# Mutating a nanobody against a RelE/ParE family toxin

The target was a type II toxin-antitoxin system RelE/ParE family toxin from Bacteroidota.

Target sequence, possibly a single domain of the protein: MRNYYFSRKALSDISKIYEYTYLQWSESQADKYYKLLINYCILISKNPHLGKKYDKIIPGLLGYHTKHHIIFYNIINENKIEIIRILGREMDLKNRLKKDNL

Starting nanobody, numbered sequentially rather than by an antibody scheme: QVQLQESGGGLVQSGGSLRLSCAASRNIYAFIAIGWYRQAPGNQRELVASITFSGKTNYVDSVKGRFTISRDIAENTVYLQMNSLNPEDTAVYYCKGHIIISGLLYPYWGKGTQVTVSS

Modelled complex:
């Protein structure tokens, strides 16, 4: 029973976040942060309208802001979301999101 | 079933070399990271070296320049080449990998292989 799933690019995003944390800090910190991001994904799947609207970039796109990252997602149906991207807050979000569409 | 199987341990004289192998039951690109850990009697298990899915490597200071982690994608195997061994390298060596299954991160440990370095 999965209320969310990762797009291919979102899976790559979270994997790179894990790798960065693993190399810069520790395996323990990488495990903890990965679990935190997963817990946010679970929270969003139960409360899909928590995110800010990003309709000006991509119609229907939502973004849930955390301390270090924004979890971008679409609502698929009543109880299912797709995690589109997980991007750092300081990144050029418009170009990162639109660049993948082209 | 995800499985990791170590081999290549044994008894070696100080200054000698061994190559450990960690064979994975899945494509090693499925693992975010695969690492070698060791545990000497009375000590905590400690990281020795690791390799990430992108091929980046990391080593603890005590083995830098002596140990090399590498991988063979076609054989689904991660290696630890251990050179200039000394008695303080004596330990059980474990392979550990992390894999994502259905969006969840799972750790997997091998059973370990004994490395004994005599003076």
């Amino acid at each position: 029973m999965r209320n969310y799933y990762f797009s291919r690019k979102a899976l790559s995003d979270i994997s790179k976040i894990y790798e960065y944390t693993y190399l810069q800090w520790s395996e323990s910190q990488a495990d903890k942060y990965y679990k935190l991001l997963i817990n946010y994904c679970i929270l969003i799947s139960k409360n899909p309208h928590l995110g800010k609207k990003y309709d000006k970039i991509i119609p229907g796109l939502l973004g849930y802001h955390t301390k270090h990252h924004i979890i971008f997602y679409n609502i698929i149906n009543e109880n299912k979301i797709e995690i589109i991207r997980i991007l750092g807050r300081e990144m050029d979000l418009k170009n990162r999101l639109k660049k993948d569409n082209l | 079933q995800v499985q990791l199987q170590e081999s290549g341990g044994g008894l070696v004289q100080s200054g000698g070399s061994l190559r450990l192998s960690c064979a994975a039951s899945r494509n090693i690109y499925a693992f975010i990271a695969i690492g070698w850990y060791r545990q000497a009697p009375g000590n905590q298990r400690e990281l020795v070296a690791s390799i990430t899915f992108s091929g980046k490597t990391n080593y603890v200071d005590s083995v830098k320049g002596r140990f090399t982690i590498s991988r063979d994608i076609a054989e689904n195997t991660v290696y630890l080449q251990m050179n200039s061994l000394n008695p303080e390298d004596t330990a059980v060596y474990y392979c550990k990998g992390h894999i994502i299954i259905s969006g969840l991160l799972y750790p997997y440990w091998g059973k370990g292989t004994q490395v004994t370095v005599s003076s």

All structures and all shifts in binding described here came from computation, and none was checked by experiment.

## The target's glutamates and the CDR3 loop

The first design made the mutation Lys96Thr in the nanobody's CDR3, where the lysine formed a salt bridge with the target's Glu27. It was predicted to bind far worse than the starting nanobody, which therefore remained the reference, the best design so far and the parent of the next. No reliable bound arrangement emerged for the mutant. Threonine is short and uncharged, so the likely cause was the loss of a positive charge able to reach Glu27.

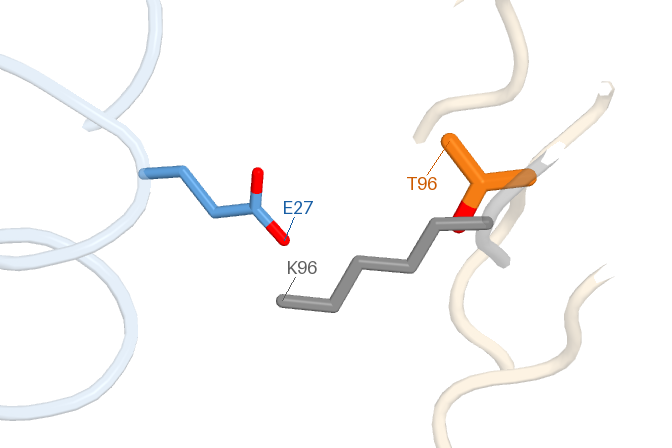
Lys96Thr beside the target's Glu27, with the old side chain in gray, the new one in orange and target residues in blue, as in all the close-ups. These views use one predicted model apiece and draw its polar contacts as dashes; the discussion ignores those that don't recur across predictions.

Ser54Gly removed a CDR2 side chain that was hydrogen-bonded to the target's Glu19. This design came out far behind in the prediction and was dropped. Its position on the toxin was uncertain, leaving no contacts to inspect. A serine hydroxyl is a good donor to a carboxylate, and glycine probably cost that bond while also making the loop more flexible.

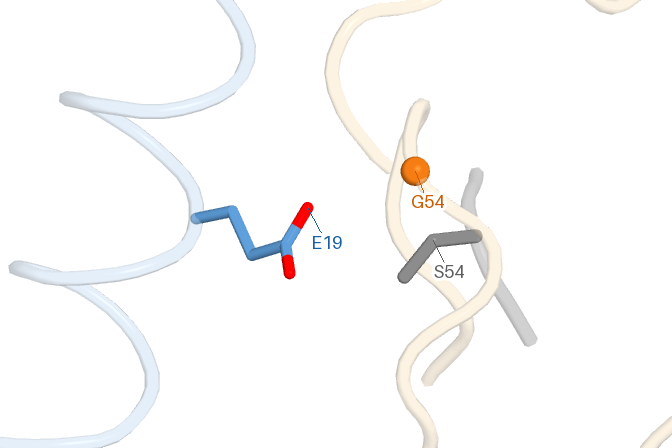
Ser54Gly and the target's Glu19.

In CDR3, Leu104Glu replaced a leucine that rested against the target's Arg2. The design ranked about level with the reference in silico and was not kept. Glu104 only grazed the target's Arg2 and Tyr34, while the nanobody's Ile32 picked up contact with the target's Ser15. Placing an acid near an arginine had not produced a salt bridge in this model, and the leucine appeared to have contributed little.

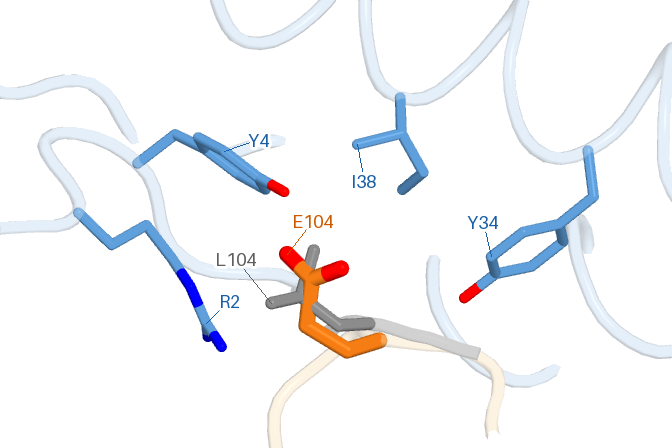
Leu104Glu with the target's Arg2, Tyr4, Tyr34 and Ile38.

One residue along, Leu105Val shortened a side chain that lay against the target's Tyr18 and Tyr34. The result was a much poorer predicted binder, so the leucine stayed. The mutant could not be placed on the target with confidence. Valine is also hydrophobic, but it is a carbon smaller and branches next to the backbone, so it may have filled the space by these rings less well.

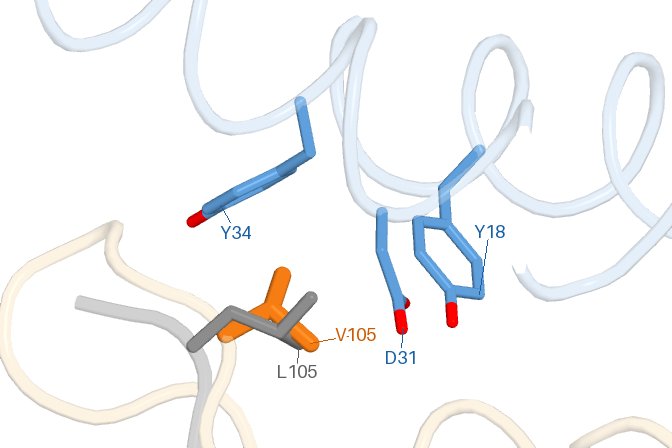
Leu105Val, laid onto the earlier design's pose, with the target's Tyr18, Asp31 and Tyr34.

## CDR2 and CDR1 against the target's helical face

Asn58Lys changed a CDR2 residue that made only slight contact with the target's Leu23. It outperformed the starting nanobody in silico and became the reference. Lys58 lay against Leu23 and donated a hydrogen bond to the backbone of the target's Tyr22. Lysine combines a long hydrocarbon stem with an amino tip, which plausibly let it cover the leucine and reach a carbonyl too distant for asparagine.

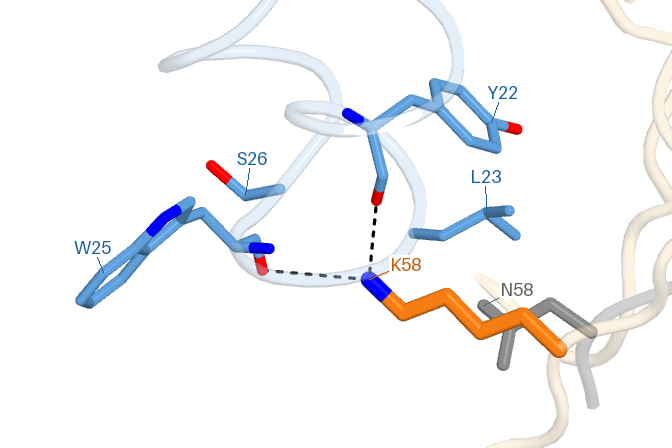
Asn58Lys with the target's Tyr22, Leu23, Trp25 and Ser26.

With Lys58 in place, Phe53Asn exchanged an aromatic ring that spread across the target's Ser15, Lys16 and Glu19 for a small amide. The design was predicted to bind worse and was set aside. Asn53 merely brushed Glu19, although the nanobody's His98 gained packing and a hydrogen bond with the target's Tyr18. Polar residues such as lysine and glutamate still offer carbon surface along their stems, and the ring had probably covered that surface better.

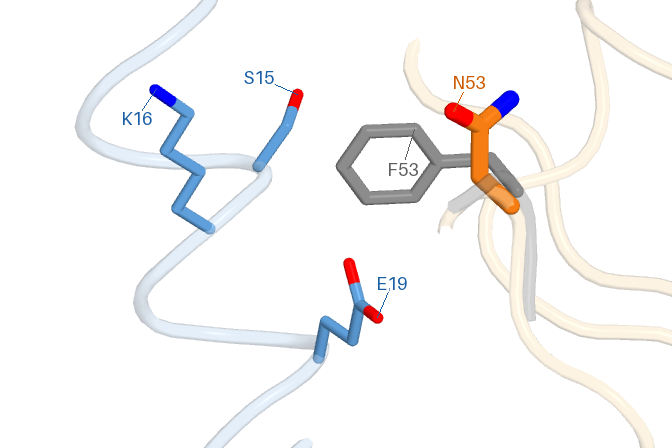
Phe53Asn with the target's Ser15, Lys16 and Glu19.

Ser54Val returned to the serine that donated a hydrogen bond to the target's Glu19. In the prediction it ranked far below the reference, which was retained. No dependable model of the complex was obtained. Glycine and valine differ greatly in size and flexibility, but both lack a hydroxyl, making the lost bond to Glu19 the simplest explanation for both results.

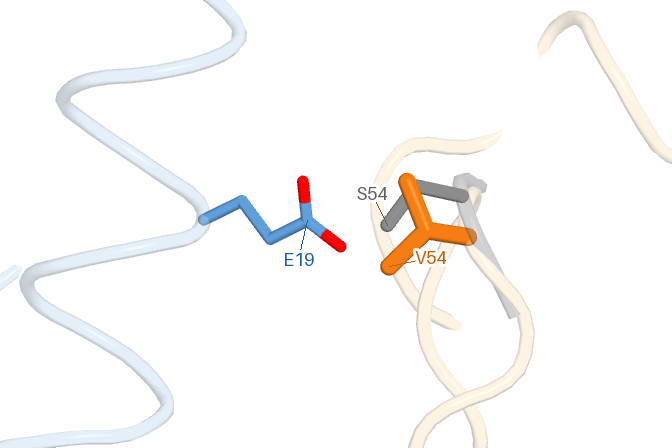
Ser54Val and the target's Glu19.

In CDR1, Ile32Gln altered a residue that sat against the target's Ser15 and Tyr18 in the current reference. This design underperformed in silico and went no further. Gln32 kept contact with Tyr18 and formed a hydrogen bond to Ser15. A new hydrogen bond need not be a net gain, because both partners give up bonds to water, and isoleucine may simply have been the better neighbor for the tyrosine ring.

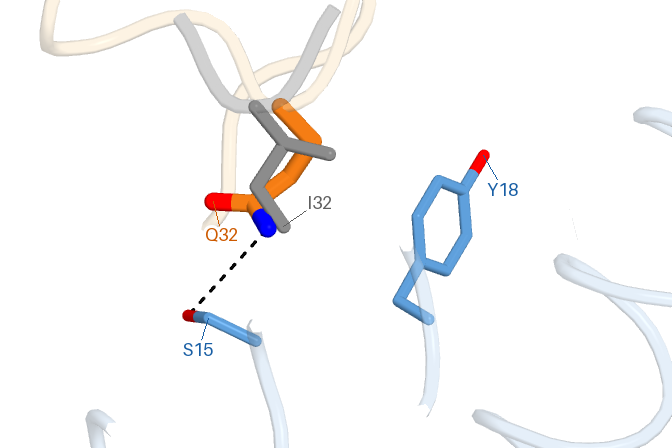
Ile32Gln with the target's Ser15 and Tyr18.

Thr52Arg acted on a CDR2 threonine that hydrogen-bonded to the target's Glu19 and nestled against both Glu19 and Leu23. The mutant was predicted to bind far worse, and threonine was kept. The modelling did not settle on a trustworthy complex. Although arginine complements glutamate in charge, it was probably too large for a position lying so close to the helix.

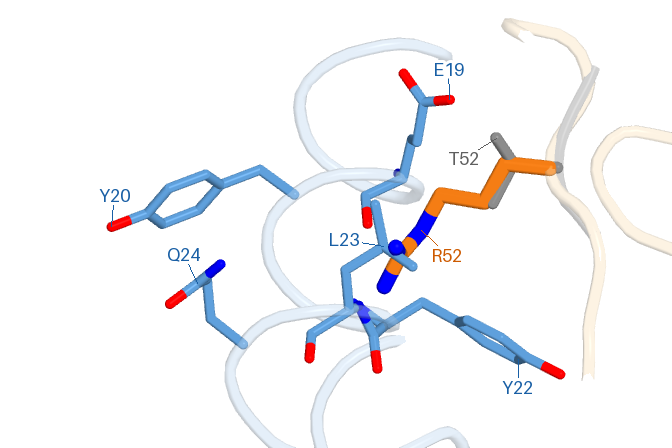
Thr52Arg, laid onto the earlier design's pose, with the target's Glu19, Tyr20, Tyr22, Leu23 and Gln24.

## Around the target's Arg2, Tyr34 and Glu19

Ile100Asn put a polar side chain in place of a CDR3 isoleucine that touched the target's Leu11 and Tyr34. Predicted binding was essentially unchanged, and the mutation was not adopted. Asn100 hydrogen-bonded to the target's Ser15 and Tyr34, while the nanobody's Lys58 lost its packing against the target's Leu23. The new polar bonds seemed roughly to offset the hydrophobic contact given up.

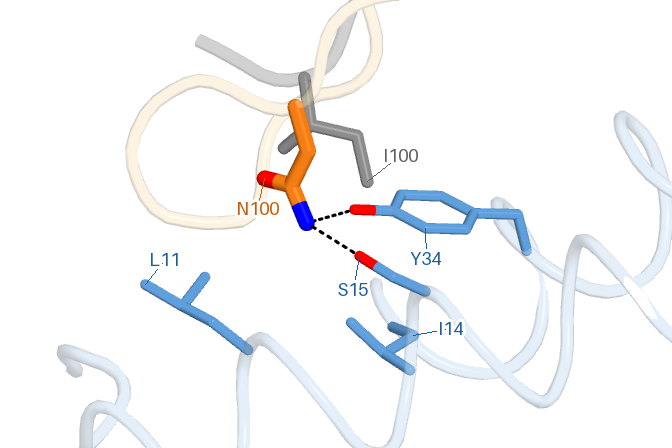
Ile100Asn with the target's Leu11, Ile14, Ser15 and Tyr34.

Leu104Glu was then made on the reference carrying Lys58, in which the leucine only skimmed the target's Arg2 and Tyr34. The design finished about even in the prediction, leaving the reference as it was. This time Glu104 did lie against Arg2 and form a salt bridge with it. An ion pair at the edge of an interface competes with water, which may be why the outcome was similar with or without it.

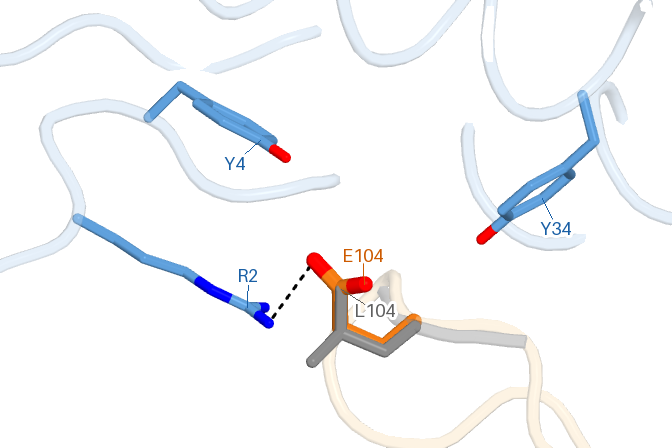
Leu104Glu with the target's Arg2, Tyr4 and Tyr34.

Nearby, Ser102Glu changed a residue whose backbone was hydrogen-bonded to the target's Arg2. It ranked neither appreciably higher nor lower in silico, and the serine stayed. Glu102 made the same backbone bond and added no salt bridge. Because the contact ran through the nanobody's main chain, the side chain probably mattered little.

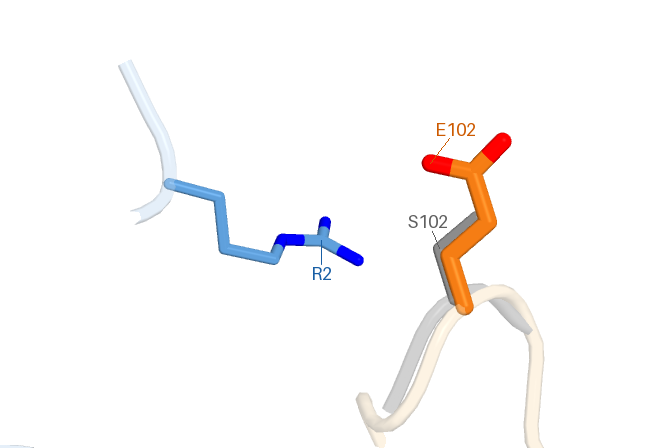
Ser102Glu and the target's Arg2.

Back in CDR2, Thr52Tyr replaced the threonine that bonded to the target's Glu19 and fitted against Glu19 and Leu23. This design fell far behind the reference in the prediction and was discarded. Like the arginine mutant, it yielded no convincing bound structure. Tyrosine has a hydroxyl, but carries it at the far end of a ring. Together the two mutants suggested that the site had room for only a small side chain.

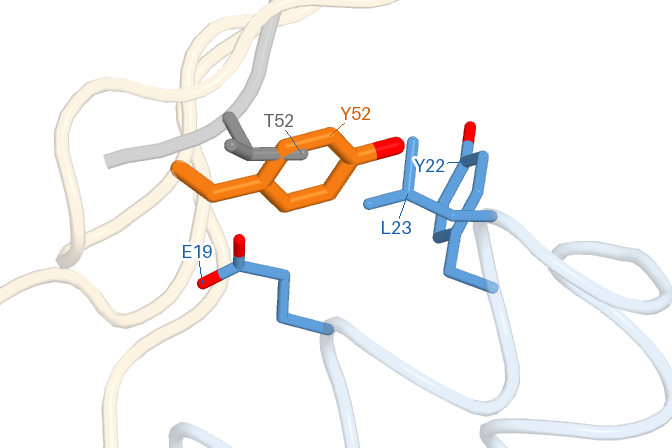
Thr52Tyr with the target's Glu19, Tyr22 and Leu23.

Leu105Val was also repeated with Lys58 present, the leucine still lying against the target's Tyr18 and Tyr34. It was a poorer predicted binder, though by a smaller margin than before, and was not carried forward. Here Val105 could be modelled touching both tyrosines, so the contacts alone did not explain the drop. A looser fit by the shorter side chain would be consistent with both results.

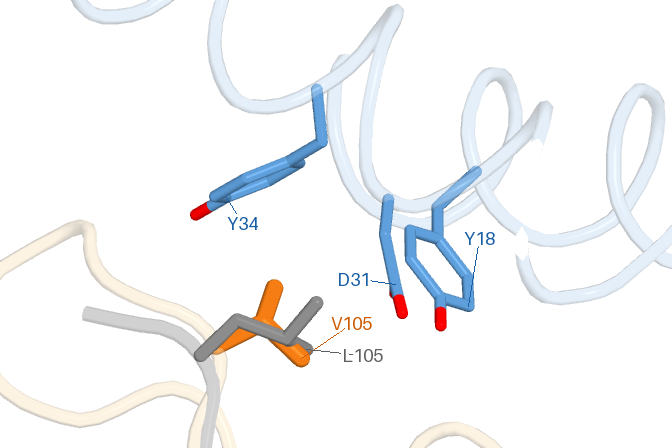
Leu105Val with the target's Tyr18, Asp31 and Tyr34.

## Beside the target's Tyr22

In CDR1, Ala33Val enlarged a residue whose methyl group met the target's Tyr22. The design came out ahead in the prediction and became the reference, now carrying Ala33Val/Asn58Lys. Val33 kept the contact with Tyr22 and also reached the target's Tyr18. These tyrosines lie about one helical turn apart, and the added methyl groups probably filled spare room between them.

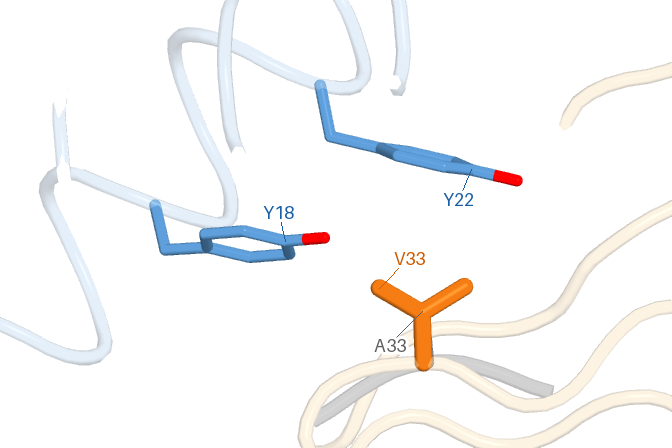
Ala33Val with the target's Tyr18 and Tyr22.

Ser50Lys lengthened a CDR2 residue that both touched the target's Tyr22 and hydrogen-bonded to it. It underperformed the reference by a wide margin in silico and was dropped. Lys50 still touched Tyr22 and bonded to its backbone, but the nanobody's Lys58 lost its own bond to that backbone. Elsewhere, the nanobody's Ser54 gained a backbone hydrogen bond to the target's Glu19, and its His98 gained contact with the target's Tyr18. The two lysines may have competed for one site, crowding like charges where a small serine had fitted.

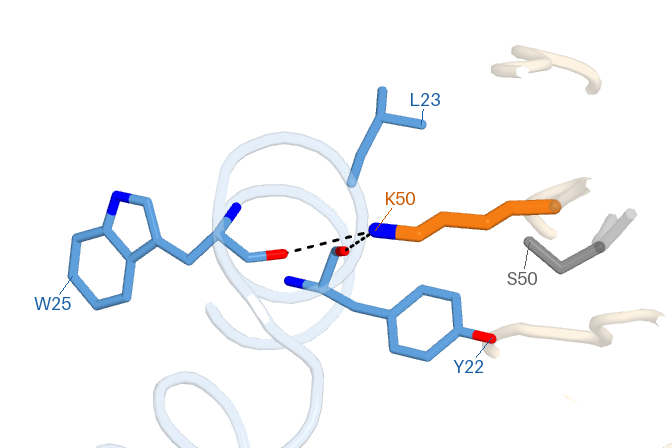
Ser50Lys with the target's Tyr22, Leu23 and Trp25.

## CDR3 from the target's Glu27 to its Tyr34

His98Thr replaced a histidine that leaned against the target's Glu27 and formed a hydrogen bond with it. The design was predicted to bind better and took over as the reference, with Ala33Val/Asn58Lys/His98Thr. Thr98 hardly reached Glu27, and the only contact gained was between the nanobody's Ile32 and the target's Ser15. These changes did not readily account for the improvement. Possibly the smaller residue let the loops settle more closely, while the nanobody's Lys96 and Tyr37 still served Glu27.

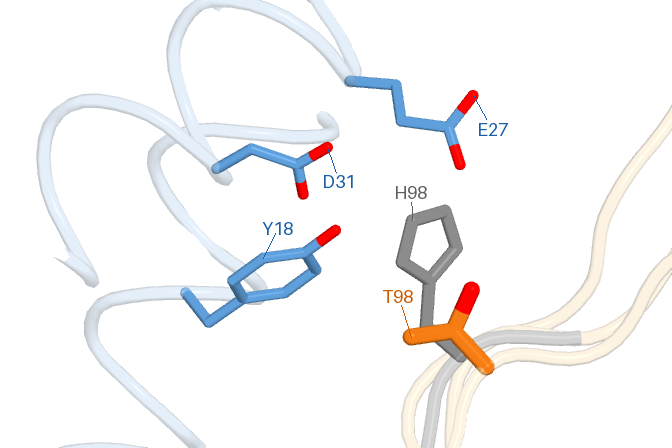
His98Thr with the target's Tyr18, Glu27 and Asp31.

Ile101Asp introduced a negative charge at a position with no stable contact with the target. The prediction put it roughly on a par with the reference, so it was not taken up. Asp101 likewise stayed clear of the toxin, although the nanobody's Val33 lost its contact with the target's Tyr18. A side chain outside the interface would be expected to tolerate even this large a change in chemistry.

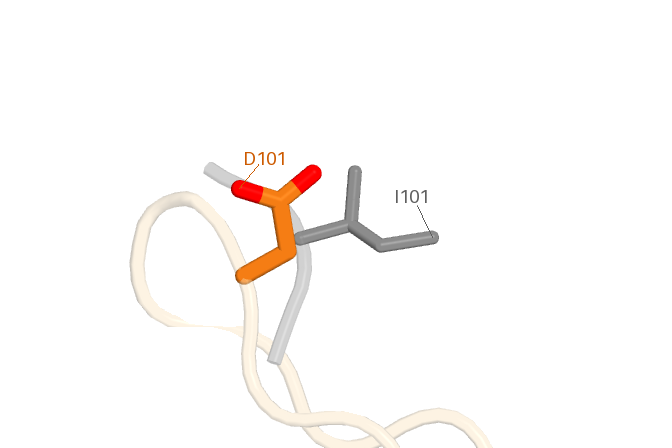
Ile101Asp, with no target residue close enough to be drawn.

Gly103Leu added a side chain to a residue that met the target through a backbone hydrogen bond to Tyr34. This design ranked higher in silico and became the reference. Leu103 preserved the bond and settled against the target's Tyr4 and Phe6, both in a strand. The gain most likely came from covering aromatic surface that glycine could not reach.

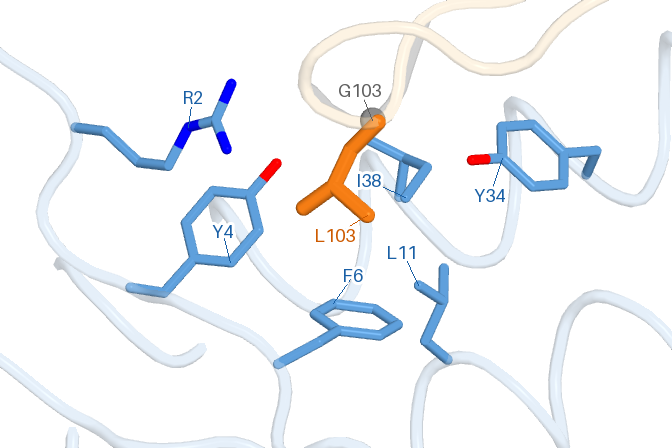
Gly103Leu with the target's Arg2, Tyr4, Phe6, Leu11, Tyr34 and Ile38.

## The interface as a whole

The best design overall carried Ala33Val/Asn58Lys/His98Thr/Gly103Leu. It was predicted to bind far better than the starting nanobody, and its interface was modelled with confidence.

Final nanobody sequence: QVQLQESGGGLVQSGGSLRLSCAASRNIYAFIVIGWYRQAPGNQRELVASITFSGKTKYVDSVKGRFTISRDIAENTVYLQMNSLNPEDTAVYYCKGTIIISLLLYPYWGKGTQVTVSS

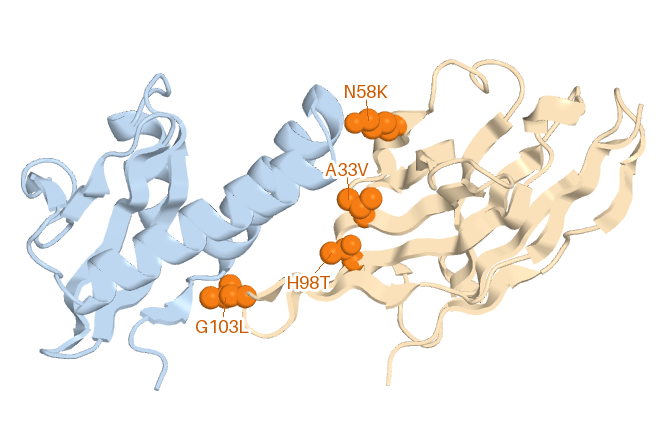
The whole final complex, with the target in pale blue, the nanobody in pale orange and the side chains that differ from the start as orange spheres.

The predictions favored a binder that gave the target's two interface glutamates well-fitted partners. Glu27 paired with the nanobody's Lys96, supported by a hydrogen bond from framework Tyr37, which was never varied. Glu19 was best served by small hydroxyl side chains at nanobody positions 52 and 54. Beside the target's Tyr22 and Leu23, the preferred combination was serine at 50 and lysine at 58, which in the final model bonded to the backbone of the target's Tyr22 and Trp25.

Elsewhere, the predictions favored hydrophobic side chains of suitable size. The nanobody's Ile32, Val33 and Leu105 gathered around the target's Tyr18, with Val33 extending to Tyr22 and Leu105 to Asp31 and Tyr34. Its Phe53 covered the target's Ser15, Lys16 and Glu19, and its Leu103 covered the target's Tyr4 and Phe6. At nanobody position 98, threonine was preferred to histidine, for reasons that remained unclear.

The changes to avoid, according to the predictions, were removing the charge at nanobody position 96 or the hydroxyl at 54, putting large residues at 50 or 52, shortening Leu105, and swapping Ile32 or Phe53 for polar amides. Asparagine at 100 and acids at 101, 102 or 104 were tolerated but brought no predicted benefit, even where they added hydrogen bonds or a salt bridge.